Engineer: The target is a bacterial ChrR-like cupin domain-containing protein: MQRVLILKELFDIAAHQDELSWEPFHPGVDIYRLYKDSESGAAAALLRYKPGASVPMHVHTGFEHIFVLSGSQTDENGEHQTGTLVINSPDTHHSVMSQAGCIVLAIWEKPVLLCQES

The starting design is a 69-residue minibinder: SEAMYRARLNKLLARDDELMALLREAEREGGRGSRREIRRLERAIRRVRRGIRRVIDKILEITGKLANI

Predicted starting complex, target first:
């Protein structure tokens, strides 16, 4: 049965973050998955970076939309504060870190490819 | 092999970085000559990114997987 997912008070997510069932994603980065379509690989999630955490370099195979909900995150284009939307086009690559920590909404058209195996 | 294609990917990503740095520099300078240089760089970047796509497709074909999101 398909349902509507409603996230209220998204701009105040930092105050409500402990109400969510976070899962490990990368060292120092948690994920709260909103949806994942197994056929297309499209997905959306909240990502929570602890201070100093990073996601290693990866290549986008479709568009990636990152909306900074709390704190800030830094990529090769600079530091992106709360309220910033970053759109990464297909076949671009980046790594991301957050010095002070952040919570972002991430929306992927397709999965990413990590540049280095682990 | 996957390792061979990942090495090729890394070379293409390094070239993309180099071209993007040149593009950003050209955009900061402005002026008439910069438009022609910007277009040249954009064409080069598109060519590199097509190569990136082809290598990604090969890695996916070999492994059957992309990174978990």
């Amino acid at each position: 049965m398909q349902r509507v997912l409603i996230l209220k008070e998204l701009f105040d997510i930092a105050a409500h973050q402990d109400e969510l069932s976070w899962e490990p994603f990368h060292p120092g980065v948690d994920i709260y998955r909103l949806y994942k379509d197994s056929e297309s690989g499209a997905a959306a999630a909240l990502l929570r970076y602890k201070p100093g955490a990073s996601v290693p370099m990866h290549v986008h195979t479709g568009f990636e939309h990152i909306f900074v909900l709390s704190g800030s995150q830094t990529d090769e284009n600079g530091e992106h504060q709360t309220g910033t939307l970053v759109i990464n086009s297909p076949d671009t690559h980046h790594s991301v870190m957050s010095q002070a920590g952040c919570i972002v909404l991430a929306i992927w058209e397709k999965p990413v490819l990590l540049c280095q195996e682990s | 092999s996957e390792a061979m294609y990942r090495a090729r990917l890394n070379k293409l990503l390094a070239r993309d970085d180099e071209l993007m740095a040149l593009l950003r520099e050209a955009e900061r300078e402005g002026g008439r000559g910069s438009r022609r240089e910007i277009r040249r760089l954009e064409r080069a970047i598109r060519r590199v990114r097509r190569g990136i796509r082809r290598v990604i497709d090969k890695i996916l074909e070999i492994t059957g997987k992309l990174a978990n999101i």

How does it sit?

Analyst: All structures and rankings here come from computation, not from measured binding. The binder has two helices and a tail. On helix 1, Arg6 hydrogen-bonds to the backbone of target Leu114 and Cys115, while Leu13, Asp16 and Asp17 gather around target His93. On helix 2, Arg53 forms a salt bridge with target Asp91, and Ile56 and Ile59 meet target Leu113. The tail, residues 66 to 69, runs along target Pro111 and Val112.

Engineer: What does Leu13Ala do on the binder's first helix?

Analyst: It ranks worse, so the start remains the baseline. Leu13 rests against target Val59, His93 and Cys115, and alanine is probably too short to cover that patch. The mutant has no reliable pose from which to read new contacts.

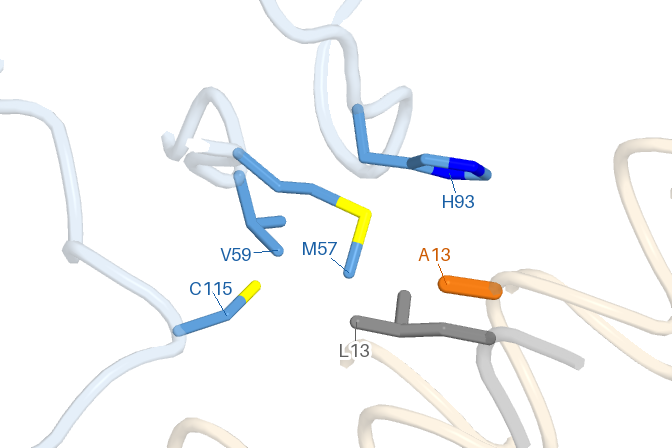
Leu13Ala beside target Val59, His93 and Cys115, with the old side chain gray, the new one orange and target residues blue. Only one of the repeated predictions is pictured each time, with dashes for its possible hydrogen bonds; the description keeps to bonds found in a majority of the models.

Engineer: And Ile56Val, on helix 2?

Analyst: That ranks better and becomes the baseline. Both side chains touch target Val59 and Leu113, so valine, one carbon smaller, may simply fit more comfortably. The tail loses contacts with target Leu114 and Arg33, and no new contact explains the gain.

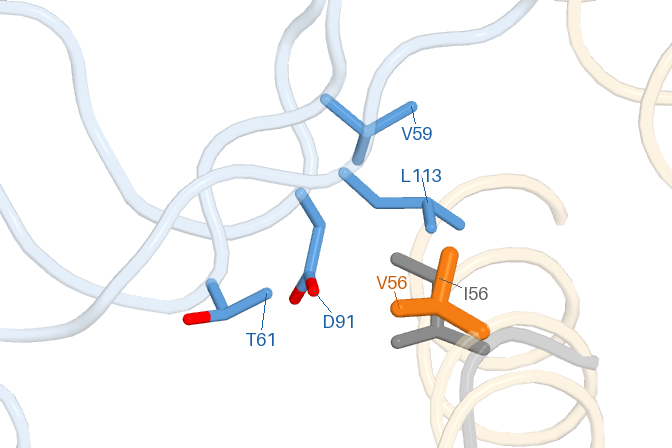
Ile56Val with target Val59, Thr61, Asp91 and Leu113.

Engineer: What about Leu13Met with Leu60Val?

Analyst: The pair ranks better, and both changes carry forward. Met13 keeps target His93 but trades Val59 for Cys115. On helix 2, Leu60 grazes target Leu113, whereas Val60 has no lasting partner. Binder Leu9 and Leu66 also pick up target Val59 and Leu113, respectively. Neither change can be credited alone.

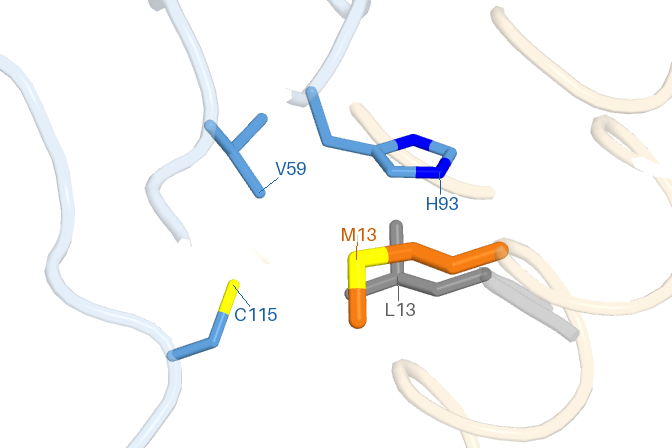
Leu13Met near target Val59, His93 and Cys115.

Engineer: How do Asp17Asn and Ile69Arg fare together?

Analyst: They rank worse. Asn17 preserves the hydrogen bond to target His93, though without the charge. At the tail's tip, Ile69 lies against target Phe25, Ala43 and Trp108, while arginine retains only Phe25. A charged group may suit that nonpolar patch poorly, but either change could be responsible.

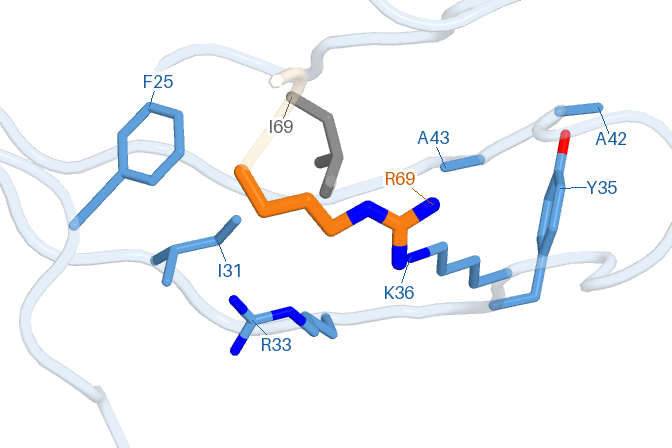
Ile69Arg with target Phe25, Arg33, Lys36 and Ala43.

Engineer: Suppose the changes are Val56Trp, Ile59Tyr and Ile69Tyr.

Analyst: This mutant ranks far worse and cannot be placed with confidence. In the baseline, Val56 and Ile59 share target Leu113, and Ile69 meets target Phe25 and Trp108. Large aromatic rings plausibly crowd these sites, although their separate effects are unknown.

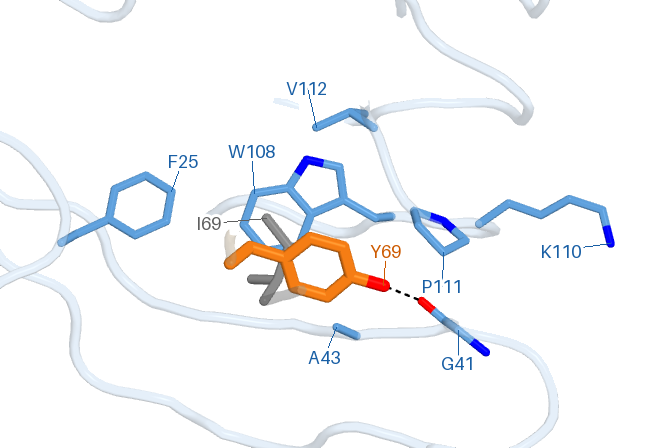
Ile69Tyr among target Phe25, Ala43, Trp108 and Pro111.

Engineer: What happens with Met13Trp and Asn68Gln?

Analyst: The ranking is far worse. Met13 contacts target His93 and Cys115, and Asn68 in the tail just brushes target Lys36. Tryptophan may be too bulky for its site, but the mutant's placement is uncertain and glutamine could contribute.

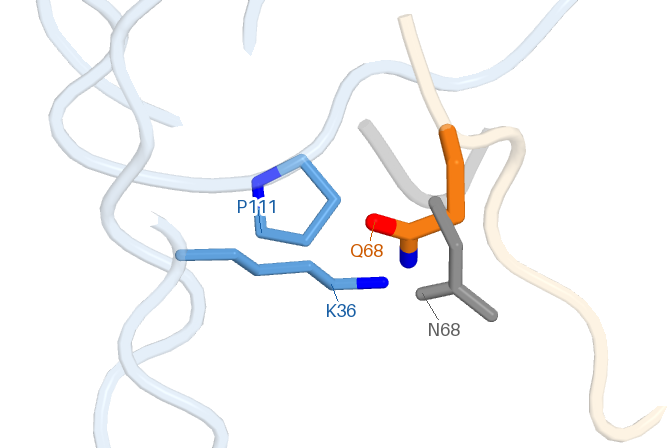
Asn68Gln beside target Lys36 and Pro111.

Engineer: And going back with Val56Ile alone?

Analyst: It ranks far worse, so valine stays. Either residue reaches target Val59 and Leu113, so the contacts do not explain the gap. Still, the comparison favors valine in both directions, which suggests tightly limited room.

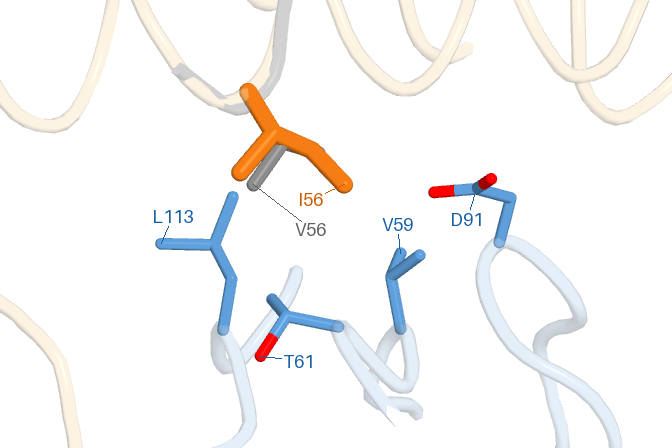
Val56Ile near target Val59, Thr61, Asp91 and Leu113.

Engineer: How about Glu2Gln, Met13Asn and Ile59Phe?

Analyst: Together they rank far worse, with no dependable pose. Glutamine removes a negative charge on helix 1 near target Glu117, which should ease repulsion. Any benefit may be outweighed by a polar asparagine replacing methionine at target His93 and Cys115, or by a wider ring beside target Leu113.

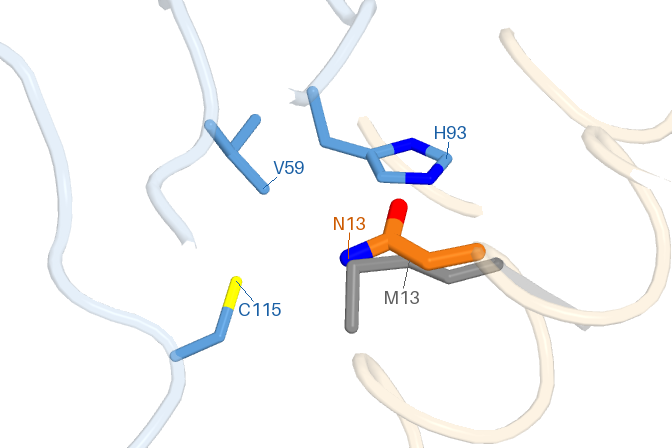
Met13Asn with target Val59, His93 and Cys115.

Engineer: What comes of Met13Leu, Gly51Asp and Asn68Tyr?

Analyst: This combination ranks better and is the new baseline. Where Asn68 only skims target Lys36, Tyr68 lies against Lys36, Gly41, Ala43, Trp108 and Pro111 and hydrogen-bonds to the Gly41 backbone. Leu13 regains target Val59 in place of Cys115, while position 51 on helix 2 stays off the interface. Binder Ile69 shifts from target Trp108 toward His26. Tyrosine's broad ring and hydroxyl offer an appealing explanation, but no mutant isolates them.

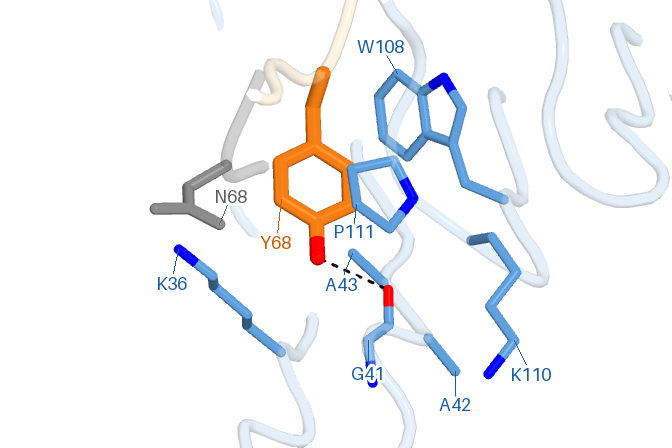
Asn68Tyr, with the old binder laid onto the new pose, among target Lys36, Gly41, Ala43, Trp108 and Pro111.

Engineer: Where do Glu2Lys, Ile52Asn and Val56Glu land?

Analyst: They rank far worse, and the binder's position becomes uncertain. On helix 2 of the baseline, Ile52 leans on target Asp91, and Val56 sits against target Val59 and Leu113. Glutamate would bring a longer, charged side chain to that nonpolar pair, which is one likely cost. Asparagine also removes nonpolar surface, and any attraction between Lys2 and target Glu117 does not rescue the combination.

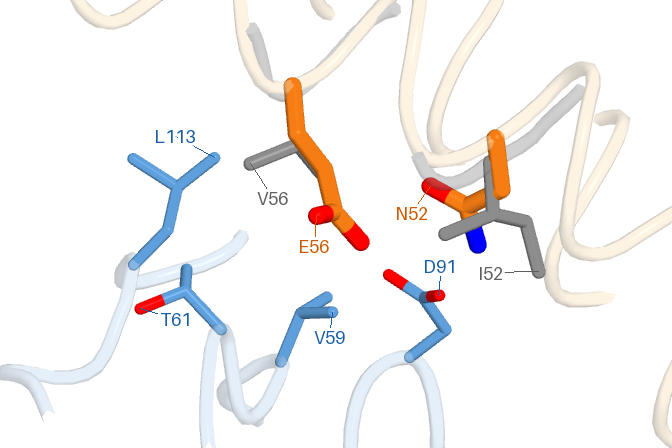
Val56Glu and Ile52Asn near target Val59, Thr61, Asp91 and Leu113.

Engineer: What does Ile69Asn do by itself?

Analyst: It ranks worse. Ile69 now touches target His26, Val55, His58 and Val112. Asparagine loses His26 but hydrogen-bonds to His58 and, through its backbone, to target Trp108. Those bonds may not repay the cost of taking an amide out of water and giving up nonpolar contact.

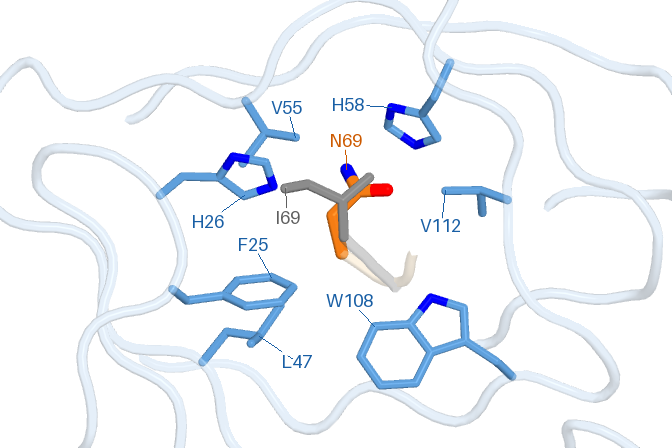
Ile69Asn with target His26, Val55, His58, Trp108 and Val112.

Engineer: And Ala67Trp, also in the tail?

Analyst: Tryptophan ranks worse than alanine. It keeps the backbone hydrogen bond with target Val112 and the contact with Leu114, and spreads onto Phe25, His26 and Val55. Binder Ile69 meanwhile loses target His26, so the two side chains may compete for space.

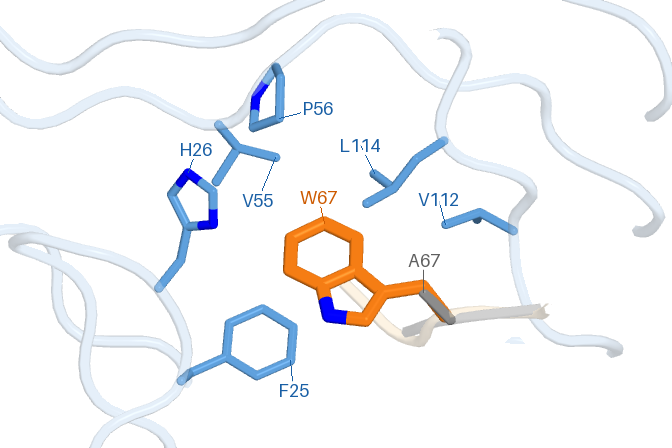
Ala67Trp among target Phe25, His26, Val55, Val112 and Leu114.

Engineer: What is the effect of Arg6Thr with Arg49Asn?

Analyst: That mutant ranks far worse. Arg6 reaches the backbone of target Leu114 and Cys115 and lies along Glu117, whereas the short threonine makes no consistent contact. On helix 2, Arg49 rests on target Asp91, which asparagine hardly reaches. Binder Leu9 also loses target Val59. Long, positive side chains probably suit both acidic neighborhoods, though the two losses cannot be separated.

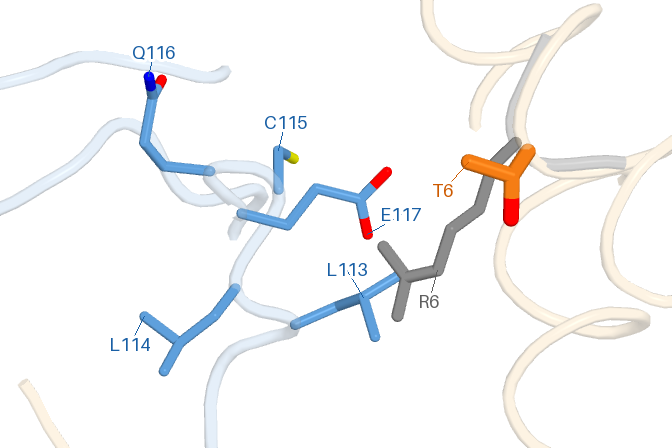
Arg6Thr beside target Leu114, Cys115 and Glu117.

Engineer: How do Glu2Phe, Arg49Lys and Val56Ile compare?

Analyst: They rank far worse than the baseline and give no trustworthy pose. Phenylalanine removes the like charge near target Glu117, and lysine keeps a positive charge at the position facing target Asp91. Isoleucine, against target Val59 and Leu113, is the main suspect, since it ranks far worse on its own in an earlier baseline.

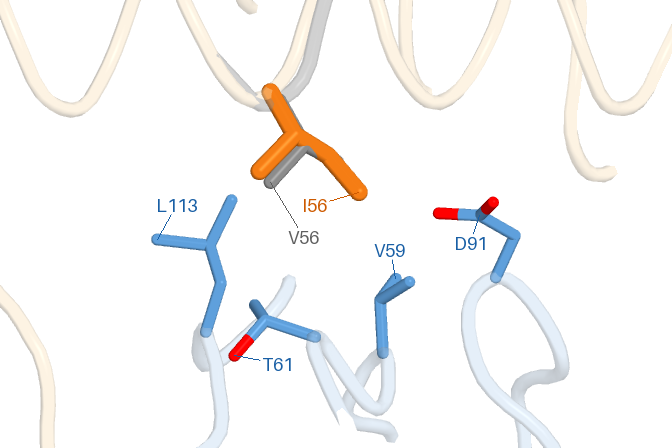
Val56Ile with target Val59, Thr61, Asp91 and Leu113.

Engineer: What about Val60Met on helix 2?

Analyst: It ranks about the same, and the baseline keeps valine. Val60 only grazes target Leu113, while the longer methionine reaches target Thr61 and Pro111. In the tail, however, Leu66 loses target Leu113 and Ile69 loses target Val112, so gains and losses may cancel.

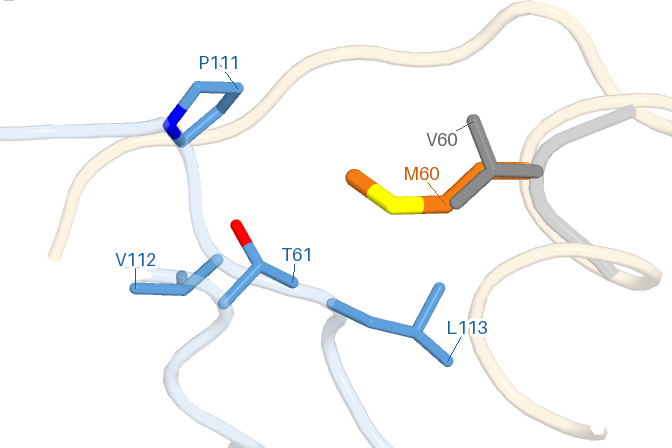
Val60Met near target Thr61, Pro111, Val112 and Leu113.

Engineer: And Ile59Phe, Val60Asp and Tyr68Ile together?

Analyst: The three rank far worse. Phe59 still meets target Leu113, and Asp60 finds no steady partner. Ile68 holds target Lys36 and Pro111 but gives up Gly41, Ala43, Trp108 and the hydrogen bond. The tail's other contacts rearrange, and binder Val56 loses target Val59. Removing tyrosine plausibly matters, but the helix changes may share the cost.

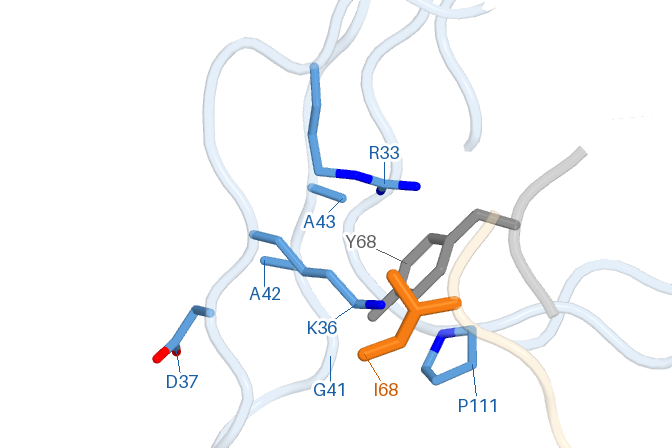
Tyr68Ile with target Lys36, Gly41, Ala43 and Pro111.

Engineer: Which design ranks best overall?

Analyst: The one carrying Gly51Asp, Ile56Val, Leu60Val and Asn68Tyr, with leucine back at position 13. It ranks far better than the start, and its predicted interface is confident.

Its sequence is: SEAMYRARLNKLLARDDELMALLREAEREGGRGSRREIRRLERAIRRVRRDIRRVVDKIVEITGKLAYI

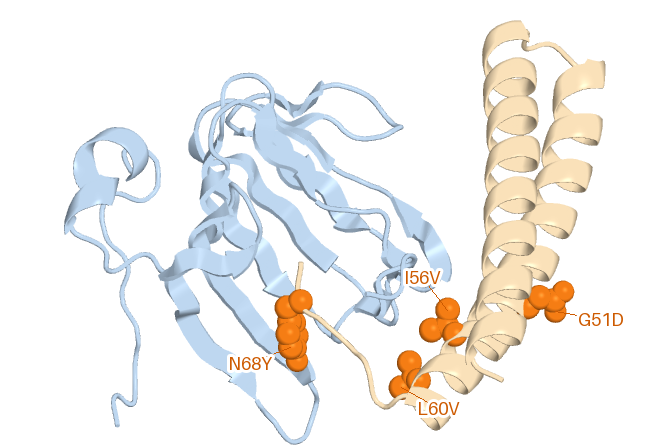
The whole final complex, with the target pale blue, the binder pale orange and the side chains that differ from the start as orange spheres.

Engineer: So what does this target want from a binder?

Analyst: The predictions favor closely sized nonpolar side chains over target Val59, His93 and Leu113. The clearest preference is valine at binder position 56, with leucine or methionine at 13 and, on less direct evidence, isoleucine at 59. Around that core, the best design keeps Arg6 on the backbone of target Leu114 and Cys115, Asp17 at target His93, and Arg49 and Arg53 at target Asp91. In the tail, the predictions favor a small Ala67 whose backbone pairs with target Val112, a Tyr68 that reaches target Gly41 and Trp108, and a nonpolar Ile69.

They disfavor alanine at 13, even one extra carbon at 56, tryptophan at 67 and asparagine at 69. Mutants that put aromatic or polar residues into the core also rank far worse, though always with other changes present. Extra contacts alone do not earn a better rank, particularly when a neighbor loses its own.